The target is C-type lectin 37Db-like, from Nicrophorus vespilloides.

Target sequence: MNLKLLTILLVALDGSSTLTFVRRSPFHYEYKDIFYYFETFYKATWFKAFMSCSKMGMQLLSIDSDEEFDKIHEFLKDKIEYKPELSIWTSGAMKRIGQFNWINTGYPVRLSKWHPGEPNNYGGREYCLKIWINDNRFLLDDDRCDREMHFICESRKSSSDCIFYII

Starting minibinder sequence: MSDLSEDEPQRIIFNIFARFLRLFGINIDSPDDLSVDEIMDELTEDDLEAGEDLTEEQIREIARSLQRWLQ

Folding the sequences together gives this model.
Amino acid sequence: MNLKLLTILLVALDGSSTLTFVRRSPFHYEYKDIFYYFETFYKATWFKAFMSCSKMGMQLLSIDSDEEFDKIHEFLKDKIEYKPELSIWTSGAMKRIGQFNWINTGYPVRLSKWHPGEPNNYGGREYCLKIWINDNRFLLDDDRCDREMHFICESRKSSSDCIFYII
Amino acid sequence: MSDLSEDEPQRIIFNIFARFLRLFGINIDSPDDLSVDEIMDELTEDDLEAGEDLTEEQIREIARSLQRWLQ
């Protein structure tokens, strides 16, 4: 299925800007100064998802607050209706048993949106952090880093940055 | 006390990134040895060609992300 159109918008650079190429699709979302892109074209392991975001000049998703988490949920409501069970990689990685930190910022994950009893590394070696969507639940869960799933990239706006959308 | 088992997740994640950084000719054996400036100083034109889809700044940001996470 390649029915989604990617839009390319060229934005003028200032003299020291980093060029960022972002595929434009109906899965783009913006909250405050953060762009989000939900990659649904393919699935990837955690590290490949991390690298895919980096290649686009973006970063694998980090979530600073429960408010941001709820906004991401709102963005994904239409996708939940079409795919009532989804797993989505974030940049969260387990630093110590039961403690996740965002690779992007280094800060601990301090969200209240965990699956009951998580994070507990149940079954062992579940060191990567995902959003798990099942029916009406939209919660954080741990998983093995070698599982392949969709992912969300983010990019934070800067007055010196330009973002290209690919149509 | 089983410090090694408590730190196993950190070591596994570190090893994934260390393997990637070795593609650029950078060998990092300890989280404390990681340096963004050292990584950029050791990159050659051949190393950059091997990671041709990544810019120098993207490689630097990857190293910074790992460094922040290890703190």

All the structures and binding outcomes here are computational predictions, and none has been measured.

## Candidate 1

Carrying p.Glu8Phe and p.Ile16Val, the modelled complex appears about as stable as that of the parent, meaning the best design so far, here the starting one. In the binder's first helix, Glu8 forms a salt bridge with target Arg125, whereas Phe8 only grazes target Tyr127. Binder Glu42 picks up Arg125 instead, which may compensate, although binder Asp53 loses its bridge to target Lys55. Val16 rests against target Phe47 as isoleucine does. Neither substitution is kept.

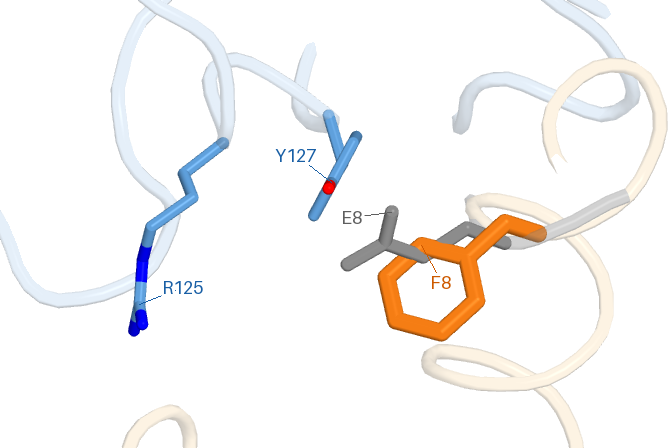
The p.Glu8Phe site, with the old side chain in gray, the new one in orange, and target Arg125 and Tyr127 in blue. Here and below, any dashes link polar atoms that lie close in one sampled model; the text follows the consensus of the predictions, so the two can differ.

## Candidate 2

p.Pro9Phe, p.Ile12Arg and p.Trp69Phe: a worse binder, by prediction. In the parent's first helix, Pro9 nestles against target Met94, Ile97 and Tyr127, and Ile12 shares that tyrosine. Trp69, in the third helix, hydrogen-bonds to the target backbone at Ala93 and Asn101. The candidate cannot be placed reliably, so its contacts are unknown. Extra bulk at 9, a charge at 12 or the missing indole NH at 69 could each be responsible.

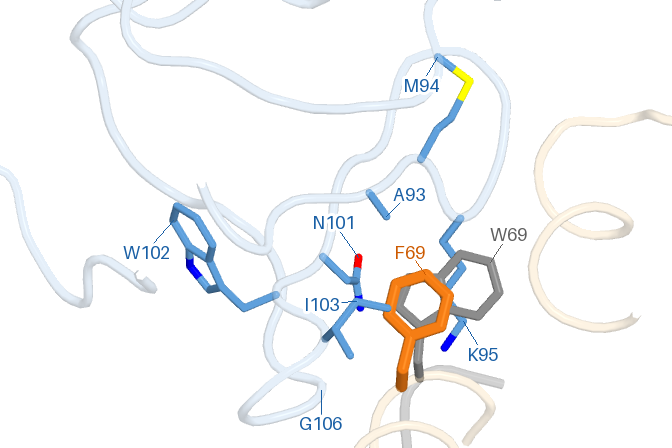
The p.Trp69Phe site, with target residues including Ala93, Lys95, Asn101 and Ile103.

## Candidate 3

In silico, p.Gln10Met with p.Glu49Asp should raise affinity for the target. Position 10, in the first helix, lies against target Lys95 before and after, and methionine may suit the hydrocarbon stretch of that lysine better than a polar amide does. Position 49, in the second helix, has no lasting contact either way, and binder Leu54 loses touch with target Met51. The contacts do not settle which substitution helps. Both pass into the new parent.

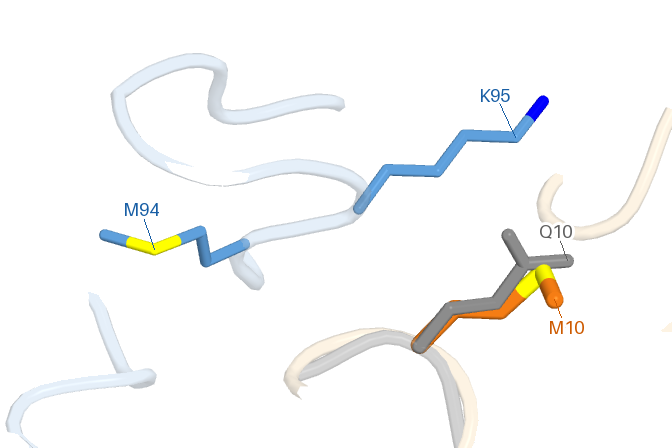
The p.Gln10Met site beside target Met94 and Lys95.

## Candidate 4

Introducing p.Ile16Phe is expected to leave binding about where it is. Binder Ile16 reaches only target Phe47, while the larger ring also meets target Trp46 and Cys145. Binder Glu8 gains packing against target Tyr127, but hydrogen bonds from binder Glu6 to target Ile97 and from binder Gln58 to target Lys55 disappear. The gains and losses may cancel, and the parent stays.

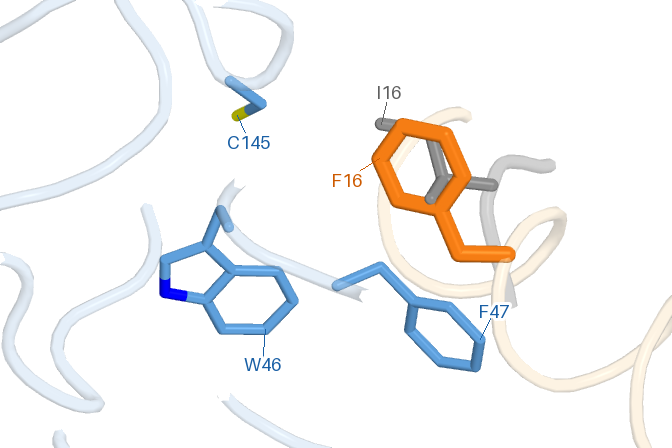
The p.Ile16Phe site with target Trp46, Phe47 and Cys145.

## Candidate 5

Against the target, the form with p.Pro9Arg, p.Phe17Leu and p.Trp69Phe is predicted to perform far worse than the parent. Phe17, in the binder's first helix, normally sits among target Trp46, Phe47 and Phe50, and leucine offers these aromatics less surface. The close-fitting Pro9 and Trp69 are replaced too, so separate parts of the interface change at once. No dependable bound structure emerges, and the blame cannot be divided.

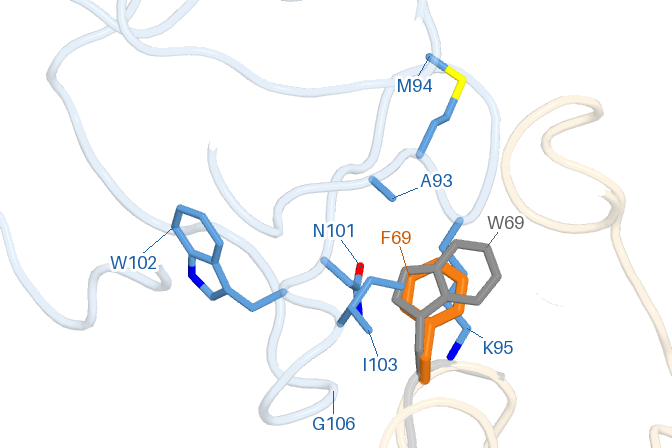
The p.Trp69Phe site near target Ala93, Lys95, Asn101 and Ile103.

## Candidate 6

Carrying p.Phe17Met and p.Leu70His, the computed complex appears less stable than the parent's. Met17 keeps target Trp46, Phe47 and Phe50 and adds Met51, but a flexible chain may fill this site less well than a flat ring. At the end of the third helix, Leu70 makes a backbone hydrogen bond to target Lys95, which His70 only brushes. Binder Ile13 also leaves target Ala93, and binder Glu42 comes near the like charge of target Asp146. Either substitution could account for the loss.

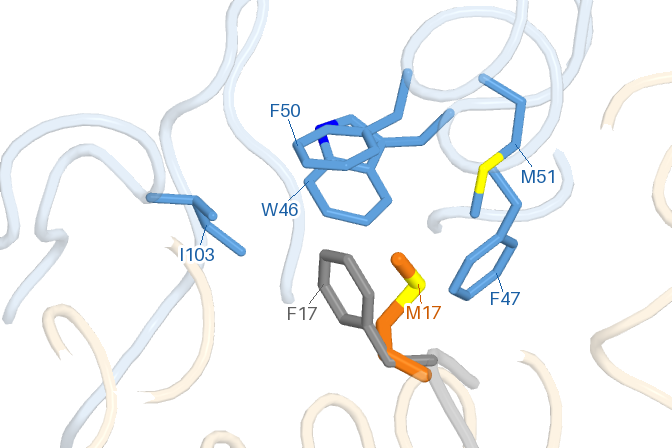
The p.Phe17Met site among target Trp46, Phe47, Phe50 and Met51.

## Candidate 7

p.Gln58Tyr, p.Arg68Asn and p.Trp69Thr: a far worse binder in the prediction. All lie in the third helix, which in the parent holds on to the target's backbone, with Gln58 bonding to target Ser54 and Lys55 and Arg68 to target Asn104. Trp69 covers target Ala93, Lys95, Asn101 and Ile103, a surface that threonine is probably too small to span. Losing this grip is a plausible cause, though the candidate's placement is too uncertain to confirm it.

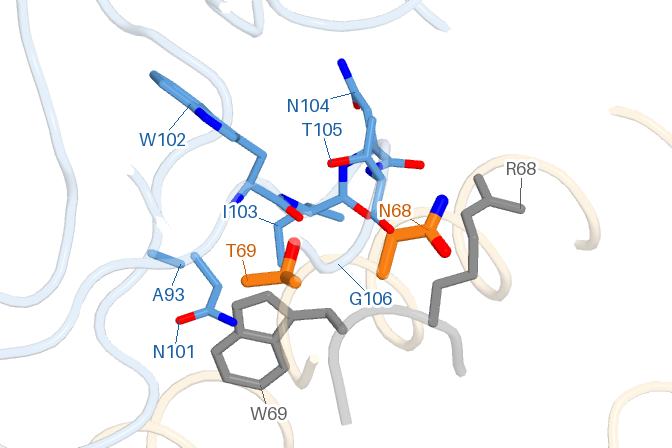
The p.Trp69Thr and p.Arg68Asn sites, with the candidate laid onto the parent's pose, near target Asn101, Ile103, Asn104 and Thr105.

## Candidate 8

In silico, p.Ile13Val, p.Ile16Tyr and p.Leu54Met together should not appreciably alter affinity. In the first helix, Val13 retains isoleucine's contacts with target Trp46 and Ala93, and Tyr16 adds target Cys145 to Phe47. In the loop before the third helix, Met54 extends from target Lys55 to Met51 and Ser54. Binder Glu8 also engages target Tyr127, while binder Glu6 loses its bond to target Ile97. Broader contact brings no clear benefit here, and nothing is carried forward.

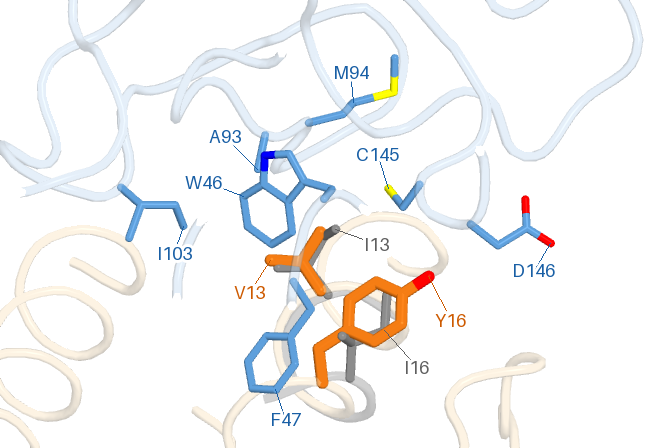
The p.Ile13Val and p.Ile16Tyr sites with target Trp46, Phe47, Ala93 and Cys145.

## Candidate 9

Introducing p.Ile13Phe is predicted to lower binding sharply. Binder Ile13 fits against target Trp46 and Ala93, and with phenylalanine there the binder finds no convincing position on the target. Since this is the only substitution, the loss belongs to position 13. The likely explanation is a tight space that accepts isoleucine or valine but has no room for a ring.

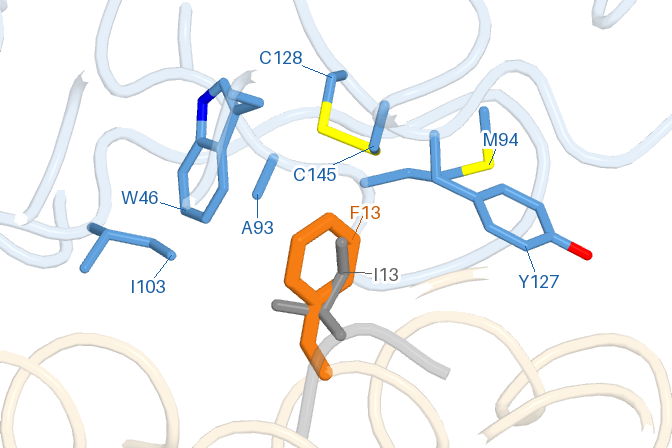
The p.Ile13Phe site with target residues including Trp46, Ala93, Met94 and Tyr127.

## Candidate 10

Against the target, the form with p.Phe17Val and p.Gln58Arg is computed to perform far worse than the parent. Valine is probably too short to replace binder Phe17 among the target's aromatics, and it is a poor helix former. Arginine may not reproduce the bonds from binder Gln58 to the backbone of target Ser54 and Lys55. Without a trustworthy model of the complex, both explanations remain open.

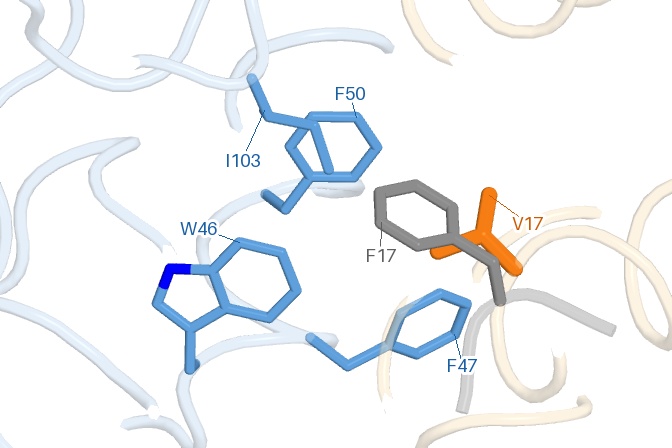
The p.Phe17Val site with target Trp46, Phe47, Phe50 and Ile103.

## Candidate 11

Carrying p.Ile13Met and p.Glu57Tyr, the modelled complex appears less stable than the parent's. Met13 still meets target Trp46 and Ala93, and position 57, in the third helix, has no persistent target contact in either form. However, binder Gln58 loses its bond to target Lys55, and binder Ile62 leaves target Ser54. A longer side chain in a tight site would agree with candidate 9, but an effect of Tyr57 cannot be excluded.

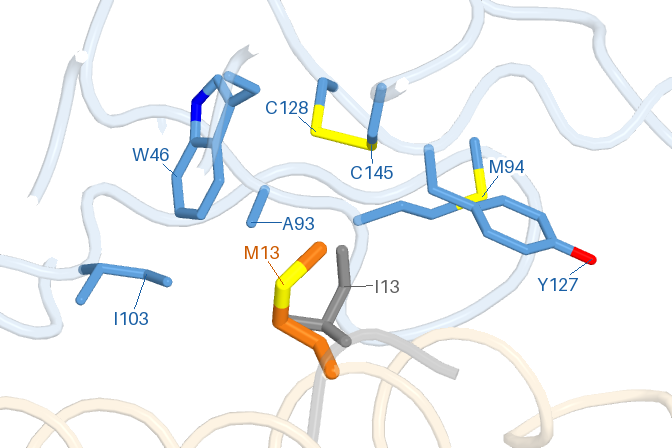
The p.Ile13Met site with target residues including Trp46, Ala93, Met94 and Tyr127.

## Candidate 12

p.Ser5Thr: essentially no change in predicted binding. Near the start of the first helix, serine and threonine alike only skim target Ile97, so the added methyl group probably has little to engage. The bond from binder Gln58 to target Lys55 drops out with no evident cost. The parent keeps Ser5.

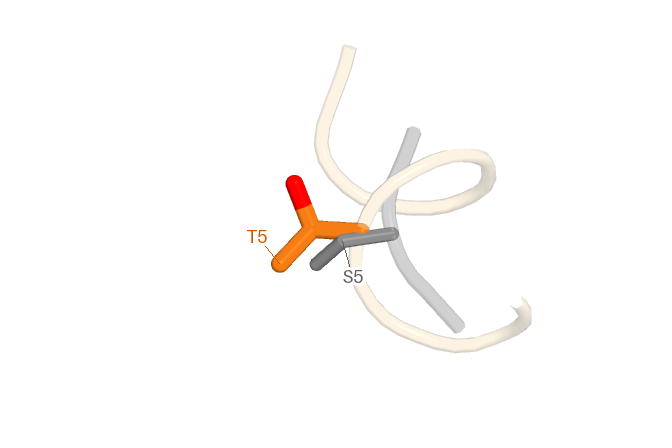
The p.Ser5Thr site, with no target residue near enough to be drawn.

## Candidate 13

In silico, p.Ile26Gly should lower affinity for the target. Neither residue makes sustained contact with the target from this binder loop, yet backbone hydrogen bonds vanish between binder Glu6 and target Ile97 and between binder Leu70 and target Lys95. The effect is presumably indirect. Glycine removes a hydrophobic side chain and frees the backbone, which may loosen the fold that positions the helices.

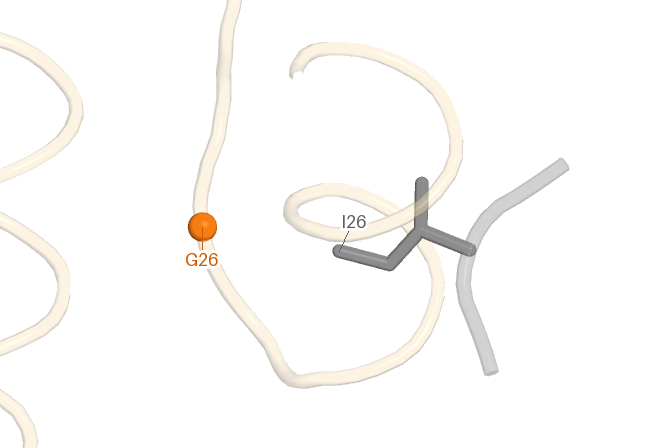
The p.Ile26Gly site, with the parent laid onto the new pose and no target residue close enough to draw.

## Candidate 14

Introducing p.Ile12Val, p.Ile16Phe and p.Ile59Val is expected to raise binding. Val12 stays against target Tyr127, Phe16 adds target Trp46 and Cys145 to Phe47, and position 59, in the third helix, has no regular target contact before or after. Binder Glu8 now packs against and hydrogen-bonds to target Tyr127, and binder Trp69 reaches target Met94, while binder Gln58 and Ile62 give up some contact.

Phe16 alone is neutral in candidate 4, so the gain seems to need at least one valine, perhaps because a smaller side chain lets the helices settle. All three substitutions enter the new parent.

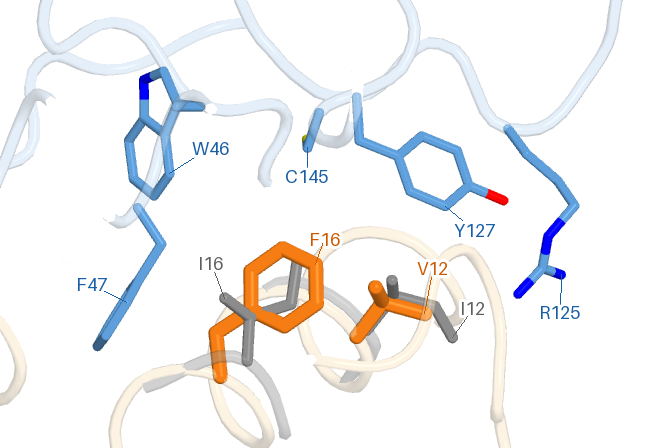
The p.Ile16Phe and p.Ile12Val sites with target Trp46, Phe47, Arg125, Tyr127 and Cys145.

## Candidate 15

Against the target, the form with p.Phe17Leu and p.Leu70Val is predicted to perform worse than the parent. Leu17 keeps target Phe47 and Phe50 but loses Trp46 and Met51, and Val70 lacks leucine's backbone bond to target Lys95. Binder Phe16 also slips off target Trp46, and binder Trp69 off target Met94. Thinner aromatic packing is a reasonable explanation, but as in candidate 6, the effects of positions 17 and 70 cannot be separated.

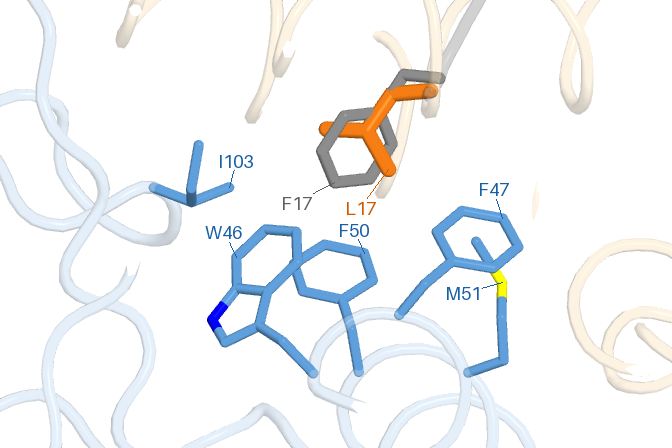
The p.Phe17Leu site among target Trp46, Phe47, Phe50 and Met51.

## Candidate 16

Carrying p.Leu43Ile, the computed complex appears more stable than the parent's. This binder loop residue leans on target Phe47 in both forms, but isoleucine branches closer to the backbone and may change how its neighbors fit around that ring. Binder Asp47 gains contact with target Phe47, and binder Arg68 with target Thr105. Binder Phe16 trades target Trp46 and Cys145 for Met51, and binder Glu8 loses its hydrogen bond to target Tyr127. The gain belongs to this substitution, which is kept, though it is unclear which rearrangement matters.

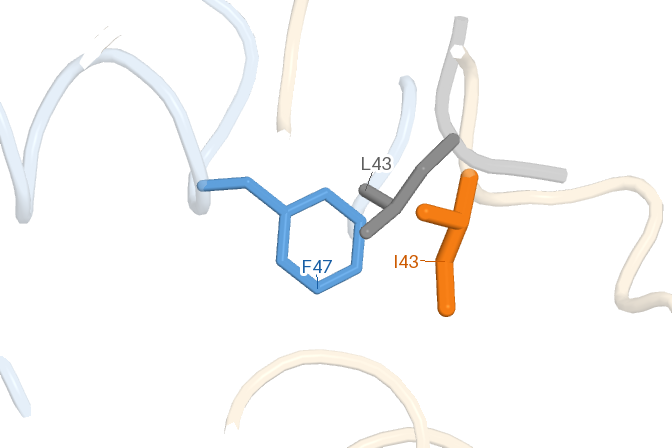
The p.Leu43Ile site beside target Phe47.

## What the predictions favor

Candidate 16 is the best design overall and is predicted to bind far better than the starting one. It carries p.Gln10Met, p.Ile12Val, p.Ile16Phe, p.Leu43Ile, p.Glu49Asp and p.Ile59Val.

Final sequence: MSDLSEDEPMRVIFNFFARFLRLFGINIDSPDDLSVDEIMDEITEDDLDAGEDLTEEQVREIARSLQRWLQ

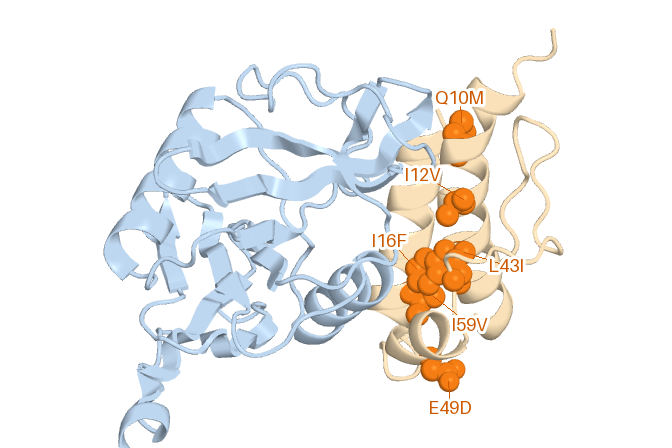
The whole final complex, with the target in pale blue, the binder in pale orange and the side chains that differ from the start as orange spheres.

The predictions favor a hydrophobic face against target Trp46, Phe47, Phe50 and Met51, supplied by binder Phe16, Phe17, Phe20, Ile43 and Ile62. Isoleucine is preferred to leucine at 43, while position 16 accepts both aliphatic and aromatic side chains. Next to this patch, binder position 13 does best with a compact branched residue against target Ala93, and binder Pro9, Met10 and Val12 cover the area around target Met94, Lys95 and Tyr127.

Around that core, the favored design keeps binder Trp69 against target Lys95, Asn101 and Ile103, with binder Gln58 and Arg68 hydrogen-bonding to the target backbone. Acidic residues meet the target's positive charges, binder Glu8 and Glu42 at target Arg125 and binder Asp53 at target Lys55, although Glu8 appears replaceable.

The clearest things to avoid in the binder are a ring at 13 and glycine at 26. Every candidate that replaces Pro9, Phe17, Gln58, Trp69 or Leu70 is also predicted to bind less well, always alongside other substitutions, so keeping these residues is prudent even though their separate contributions are unresolved.